The target is a SnoaL-like polyketide cyclase from Actinomycetota: MNDHTSPSSPVFGTAAMLVTAFYTDLWNRWDDRAVDSVLAPDFAFRGSLGTQTRGRDEWRRYRDLIRAGSSDFHNEVVALLVDPVVEEGQERAAARLLYTGTHDGTLAGVPASGRRFAYAGGAFFTIGRGQLTSAWVLGDLVGLHAQLNGDI

The starting binder is a nanobody: QVQLVESGGGLVQAGGSLRLSCTASGRTSSIYISAWFRQAPGKERDRVSAISGDGSRIWYHDSVKGRFTISRDNAKNTVYLQMNSLKPEDTAVYYCAALVPESKNPYDGRMYWGQGTQVTVSS

The two are predicted to dock like this:
Amino acid sequence: MNDHTSPSSPVFGTAAMLVTAFYTDLWNRWDDRAVDSVLAPDFAFRGSLGTQTRGRDEWRRYRDLIRAGSSDFHNEVVALLVDPVVEEGQERAAARLLYTGTHDGTLAGVPASGRRFAYAGGAFFTIGRGQLTSAWVLGDLVGLHAQLNGDI
Amino acid sequence: QVQLVESGGGLVQAGGSLRLSCTASGRTSSIYISAWFRQAPGKERDRVSAISGDGSRIWYHDSVKGRFTISRDNAKNTVYLQMNSLKPEDTAVYYCAALVPESKNPYDGRMYWGQGTQVTVSS
Repeated sequence: MNDHTSPSSPVFGTAAMLVTAFYTDLWNRWDDRAVDSVLAPDFAFRGSLGTQTRGRDEWRRYRDLIRAGSSDFHNEVVALLVDPVVEEGQERAAARLLYTGTHDGTLAGVPASGRRFAYAGGAFFTIGRGQLTSAWVLGDLVGLHAQLNGDI
Repeated sequence: QVQLVESGGGLVQAGGSLRLSCTASGRTSSIYISAWFRQAPGKERDRVSAISGDGSRIWYHDSVKGRFTISRDNAKNTVYLQMNSLKPEDTAVYYCAALVPESKNPYDGRMYWGQGTQVTVSS
């Protein structure tokens, strides 16, 4: 198996930088100025809550909807893998995520509760010449809804 | 906070060479990855090269492999891109980028970008 899959070694490369910027700049800092640097124009996205978007503008609107539901919504990359094999000019990456925040607006269809939440997710990325071309994210929605509703 | 400043761009004839520098200031001791990107007029930004903070790991895009060399001098907080055998297709604004962790999780840090330096390769 590839050396980059070692559990103890941090992942290196521009794919790792772009995935990190996706979370640290675009999500955690809400930085619109970085969108064109990180996302391809036709960026294909499925978010942790199941919403699908195509292109930068649809993605930005989804991100802003999440911000409206949780103004301190935070993405932590717990683990990152990058597949060094380039197929059709694209690299692939996968990440384990921990999402946290305060439920201070409508989120996942649930009106604000004021509760703190934490839920896990997994993401798969494709990286083209200099930008992310896709992200497919699956989140623990059962766990999230239980927390937003006060069941756990 | 980290600031990145590129220098060394300019006009050069095809077949010539340039050396770009990217000097970091501020909280620079934990830069995990430094990289060069470039953006030609009317095109999307491309990846060029990357180097780890300790210099032990290096990556090049296929279009520059064998012609460009990335290196770093940590005493000067500077990353270099030596560009040889330049072609008109290398004409672009070159941007330096750095990933700087803010915790023990290297992927929970911040990305910093320079303002760019113009490289123009005439035929």

Numbering is sequential along each chain, with no antibody scheme. The site spans a target loop around Pro10 and Phe12, the helix carrying Thr14 and Met17, a strand around Val77 and a loop around Arg129. The binder's CDR1 and CDR2 loops meet Phe12, CDR3 reaches the helix and strand, and the framework meets Arg129.

All structures and changes in binding here come from computation, not experiment. Each trial mutates the best design so far, called the template.

## Trial 1: I51F

Binder Ile51, in CDR2, only grazes target Phe12. With phenylalanine, the design ranks far lower. No reliable pose emerges, and so faint a contact does not explain the loss; the ring may disturb the binder's own packing.

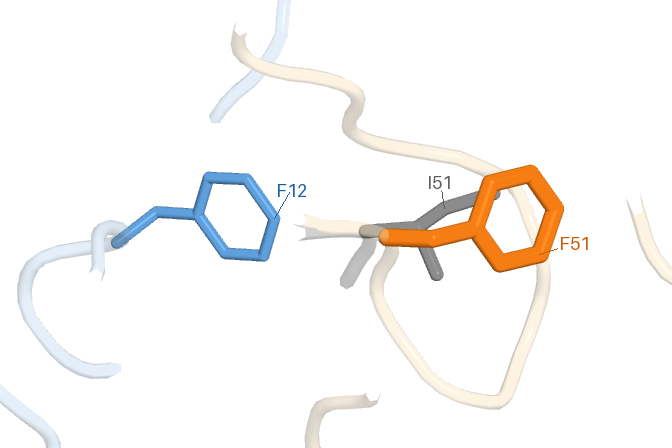
I51F near target Phe12, with the old side chain gray, the new one orange and the target blue. Each close-up shows one of several predicted models, with close polar atoms joined by dashes; the text follows the consensus of the predictions, so the two can differ.

## Trial 2: R110W

Arg110 in CDR3 rests against target Arg29 despite their like charges. Computed binding drops sharply with tryptophan, and the pose is uncertain. Any relief from repulsion is perhaps outweighed by the rigid ring's bulk.

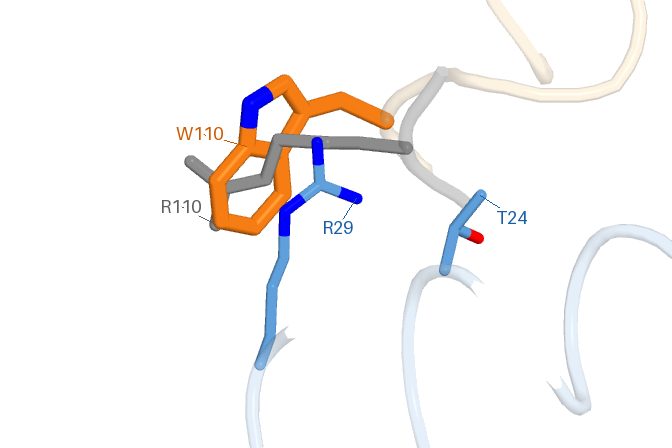
R110W beside target Thr24 and Arg29.

## Trial 3: D108W

CDR3's Asp108 brushes target Thr24 and His74. The tryptophan variant ranks far below the template and cannot be placed reliably. The loop may depend on a small or acidic residue here.

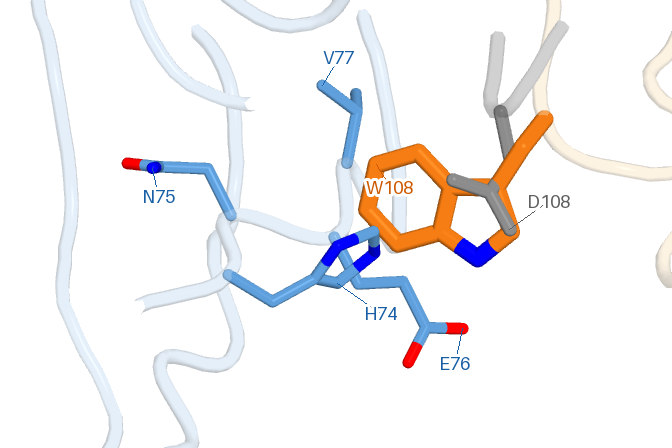
D108W overlaid on the template's pose, with target His74 to Val77.

## Trial 4: A35N

Ala35 in CDR1 lies against target Met17. Asparagine sends computed binding steeply down. The new contacts are unknown, but a larger, polar group probably fits poorly against methionine.

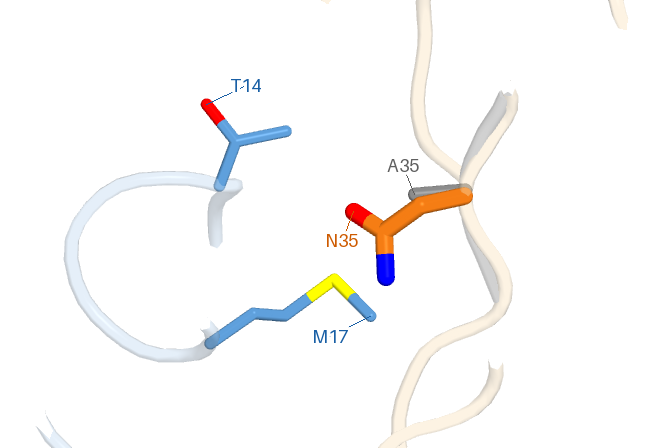
A35N overlaid on the template's pose, with target Thr14 and Met17.

## Trial 5: S52K

Ser52 in CDR2 touches target Phe12. Lysine here ranks lower. It still meets Phe12, but binder Ala50 no longer does, and binder Arg57 and Tyr107 lose hydrogen bonds to the backbone of target Pro10 and Val11. Despite new contacts elsewhere, the long side chain seems to loosen the fit around this loop.

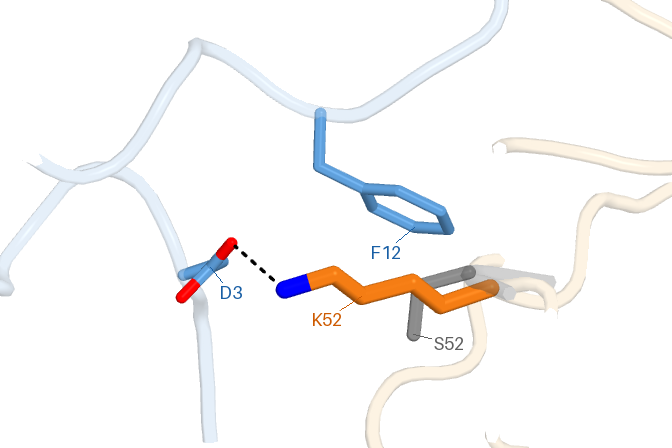
S52K with target Asp3 and Phe12.

## Trial 6: M111Y

Met111 in CDR3 nestles against Met17 and Ala21 on the target helix. With tyrosine, computed binding goes far down and no dependable pose remains. Flexible methionine may follow this nonpolar surface better than a stiff ring can.

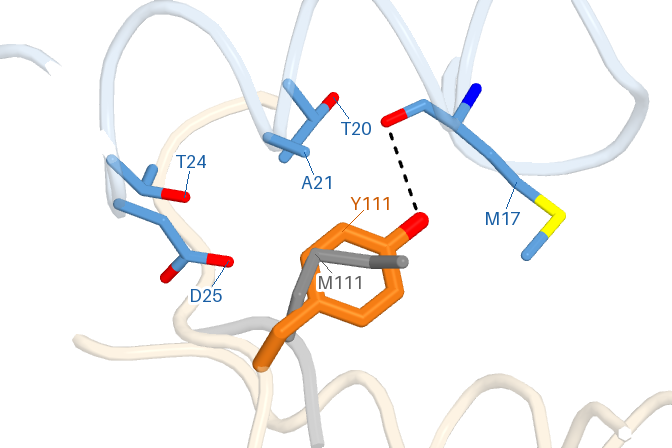
M111Y near target Met17, Ala21 and Asp25.

## Trial 7: R57M

Arg57 in CDR2 leans on target Phe12 and hydrogen bonds to the backbone of target Pro10. The methionine variant ranks lower. It keeps the Phe12 contact but lacks both the charge and the hydrogen bond, and either loss could contribute.

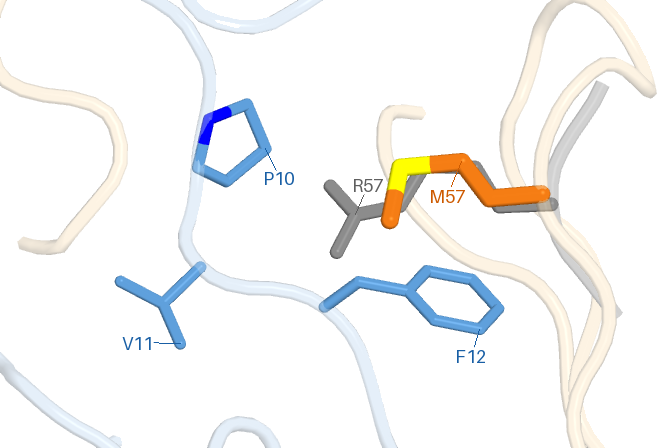
R57M beside target Pro10, Val11 and Phe12.

## Trial 8: D108R

This mutation reverses the charge of binder Asp108, at the edge of target Thr24 and His74. Computed binding falls heavily, leaving the pose unresolved. Like tryptophan, arginine adds bulk and removes an acid, so size and charge both remain possible causes.

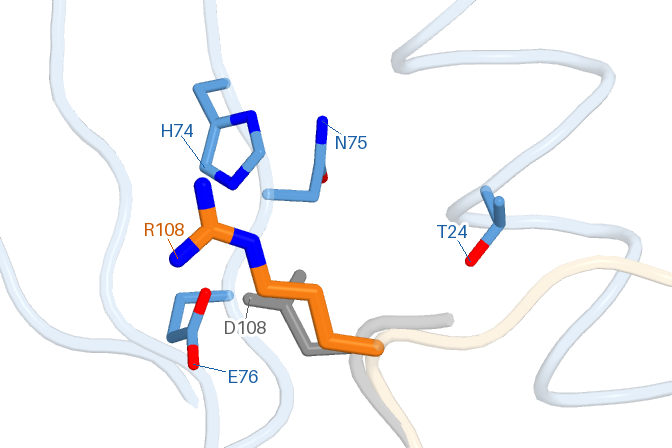
D108R with target Thr24 and His74 to Glu76.

## Trial 9: Y32W

Tyr32 in CDR1 sits against target Pro10 and hydrogen bonds to the backbone there and at Val11. With tryptophan, the design ranks far higher and becomes the template.

The new ring lies on target Ser8 and Ser9, and among other shifts binder Trp59 gains contact with target Phe12. The benefit may come from a resettling of the interface. Binder Arg57 loses its hydrogen bond to target Pro10, so that bond appears dispensable.

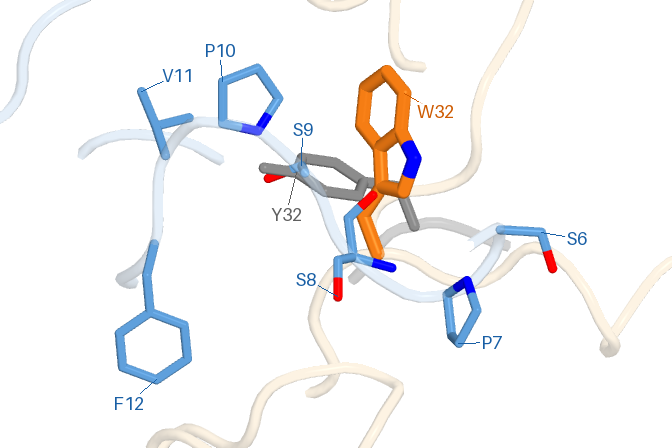
Y32W along target Ser6 to Phe12.

## Trial 10: W32L and A35F

Two CDR1 residues change: Trp32, on target Ser8 and Ser9, and Ala35, on target Met17. The pair ranks far lower, with no trustworthy pose. Crowding at position 35 would agree with A35N, but the effects cannot be separated.

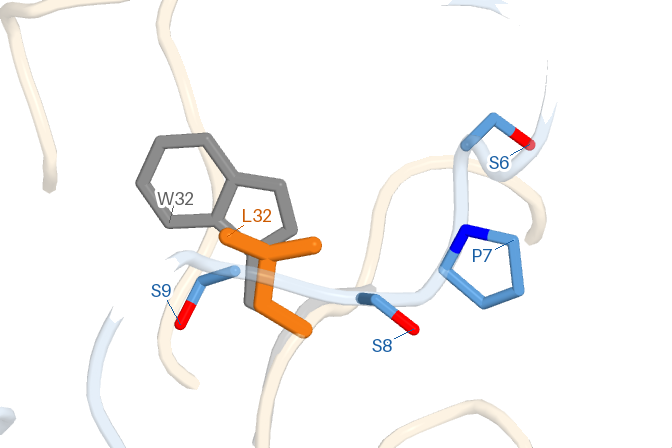
W32L overlaid on the template's pose, with target Ser6 to Ser9.

## Trial 11: E102D

Glu102 in CDR3 forms a salt bridge with target Arg29. Aspartate keeps the charge on a side chain one carbon shorter. Computed binding goes down sharply, and the binder's placement is unclear. The shorter acid may fail to reach its partner.

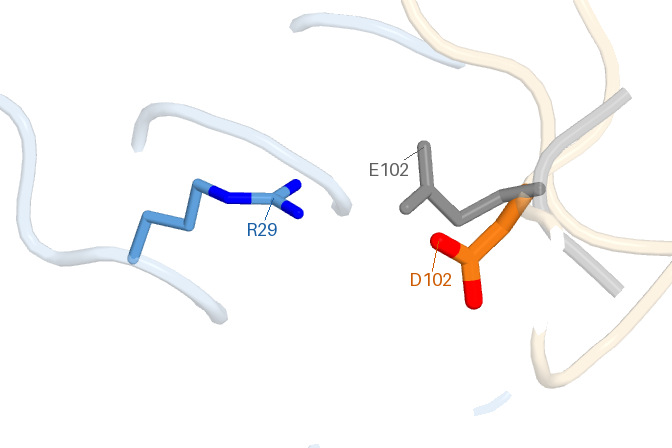
E102D overlaid on the template's pose, with target Arg29.

## Trial 12: P106K

Pro106 in CDR3 contacts target Pro10. Lysine puts the design far lower in rank, without a credible pose. Proline restricts the backbone, so replacing it may cost both a nonpolar contact and the loop's shape.

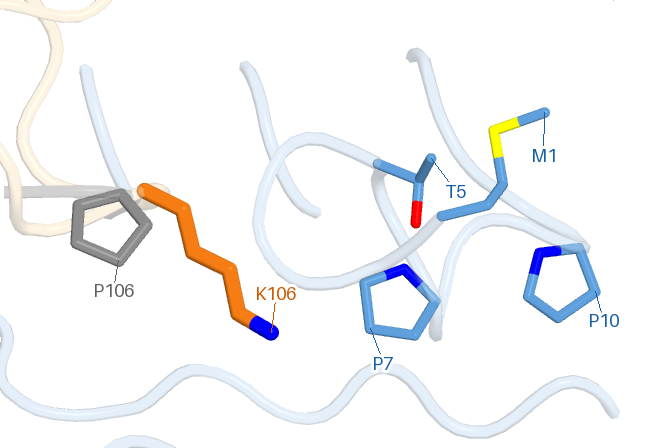
P106K near target Pro7 and Pro10.

## Trial 13: W32H and R57F

Binder Trp32 covers target Ser8 and Ser9, while binder Arg57 touches target Phe12. Changing them to histidine and phenylalanine takes computed binding far down. No contacts can be assigned. Losing arginine may hurt, as in R57M, but either mutation could be responsible.

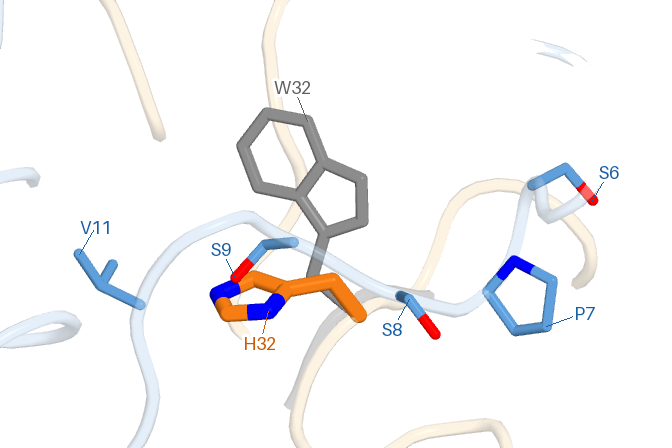
W32H overlaid on the template's pose, with target Ser6 to Ser9 and Val11.

## Trial 14: D54E and P106L

Asp54 in CDR2 has no consistent target partner, and Pro106 in CDR3 meets target Pro10. This variant ranks far lower and yields no clear pose. A need for proline would fit P106K too, although D54E is not tested alone.

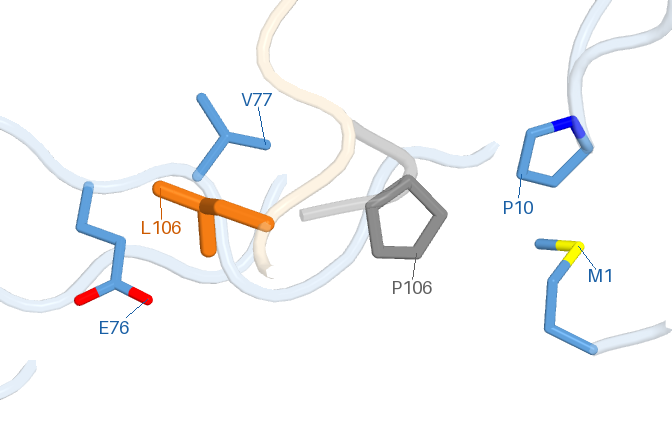
P106L overlaid on the template's pose, with target Pro10, Glu76 and Val77.

## Trial 15: A98L

Ala98, at the base of CDR3, just reaches target Met17. Computed binding goes down with leucine. The Met17 contact stays marginal, and although the framework gains other contacts, binder Arg47 loses backbone hydrogen bonds at target Gly128 and Arg129. The added bulk may nudge the framework out of position.

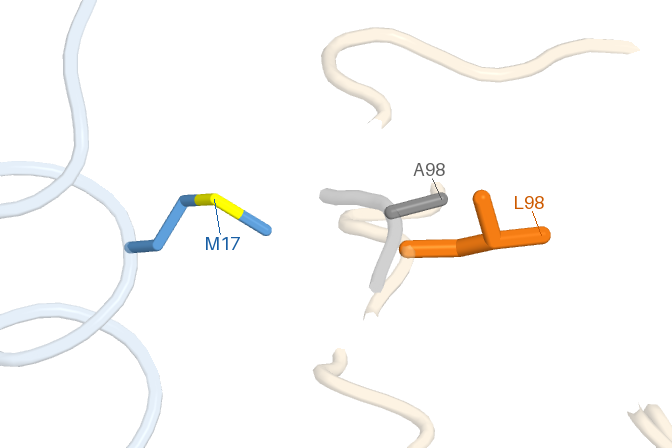
A98L beside target Met17.

## Trial 16: W32Y and G109A

Binder Trp32, on target Ser8 and Ser9, returns to tyrosine. Gly109 in CDR3, whose backbone hydrogen bonds to target Thr24, becomes alanine. The design ranks higher and becomes the template.

Both positions keep those contacts, so the contacts do not explain the gain. Alanine allows fewer backbone conformations than glycine and may steady CDR3.

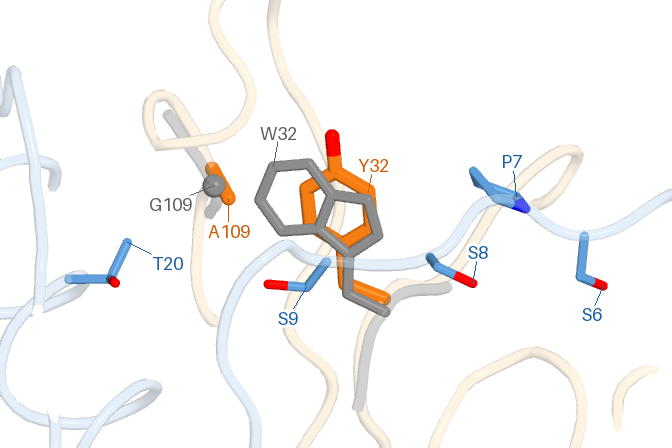
W32Y and G109A with target Ser6 to Ser9 and Thr20.

## What the target wants

The best design overall comes from trial 16: QVQLVESGGGLVQAGGSLRLSCTASGRTSSIYISAWFRQAPGKERDRVSAISGDGSRIWYHDSVKGRFTISRDNAKNTVYLQMNSLKPEDTAVYYCAALVPESKNPYDARMYWGQGTQVTVSS

It ranks far higher than the start. Because position 32 is tyrosine again, G109A is the only difference, and that comparison isolates its predicted benefit.

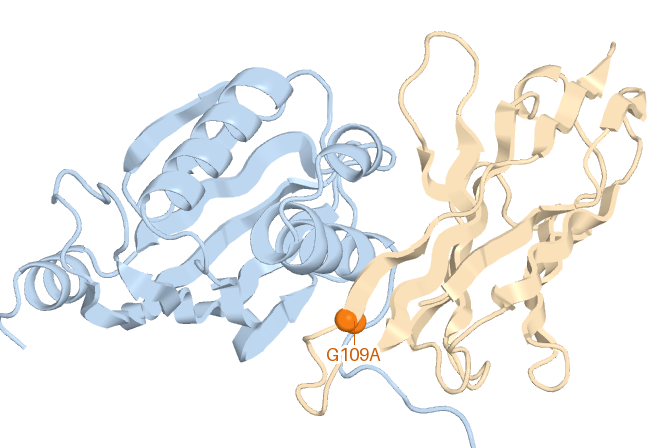
The final complex, with the target pale blue, the binder pale orange and the G109A side chain as orange spheres.

The predictions favor close, mostly nonpolar packing around target Phe12 and Met17. Binder Ile33, Ala50, Ser52, Arg57 and Trp59 surround the former, while Ala35, Leu99 and Met111 join Ile33 on the latter. Small side chains are preferred at binder positions 35, 52 and 98, arginine at 57 and methionine at 111. Tyrosine or tryptophan at 32 can cover target Ser8 and Ser9.

In CDR3, the favored design has Pro106 on target Pro10, Tyr107 along the Val77 strand and Ala109 at target Thr24. Binder Glu102 and Arg110 form salt bridges with target Arg29 and Asp25, respectively, as do framework Asp46 and Arg47 with target Arg129 and Glu91. Tyr107 and those framework residues remain untested by mutation.

The predictions discourage enlarging the small residues, placing aromatic rings at binder positions 51, 110 or 111, shortening Glu102, replacing Pro106, or exchanging Asp108 for a bulky side chain.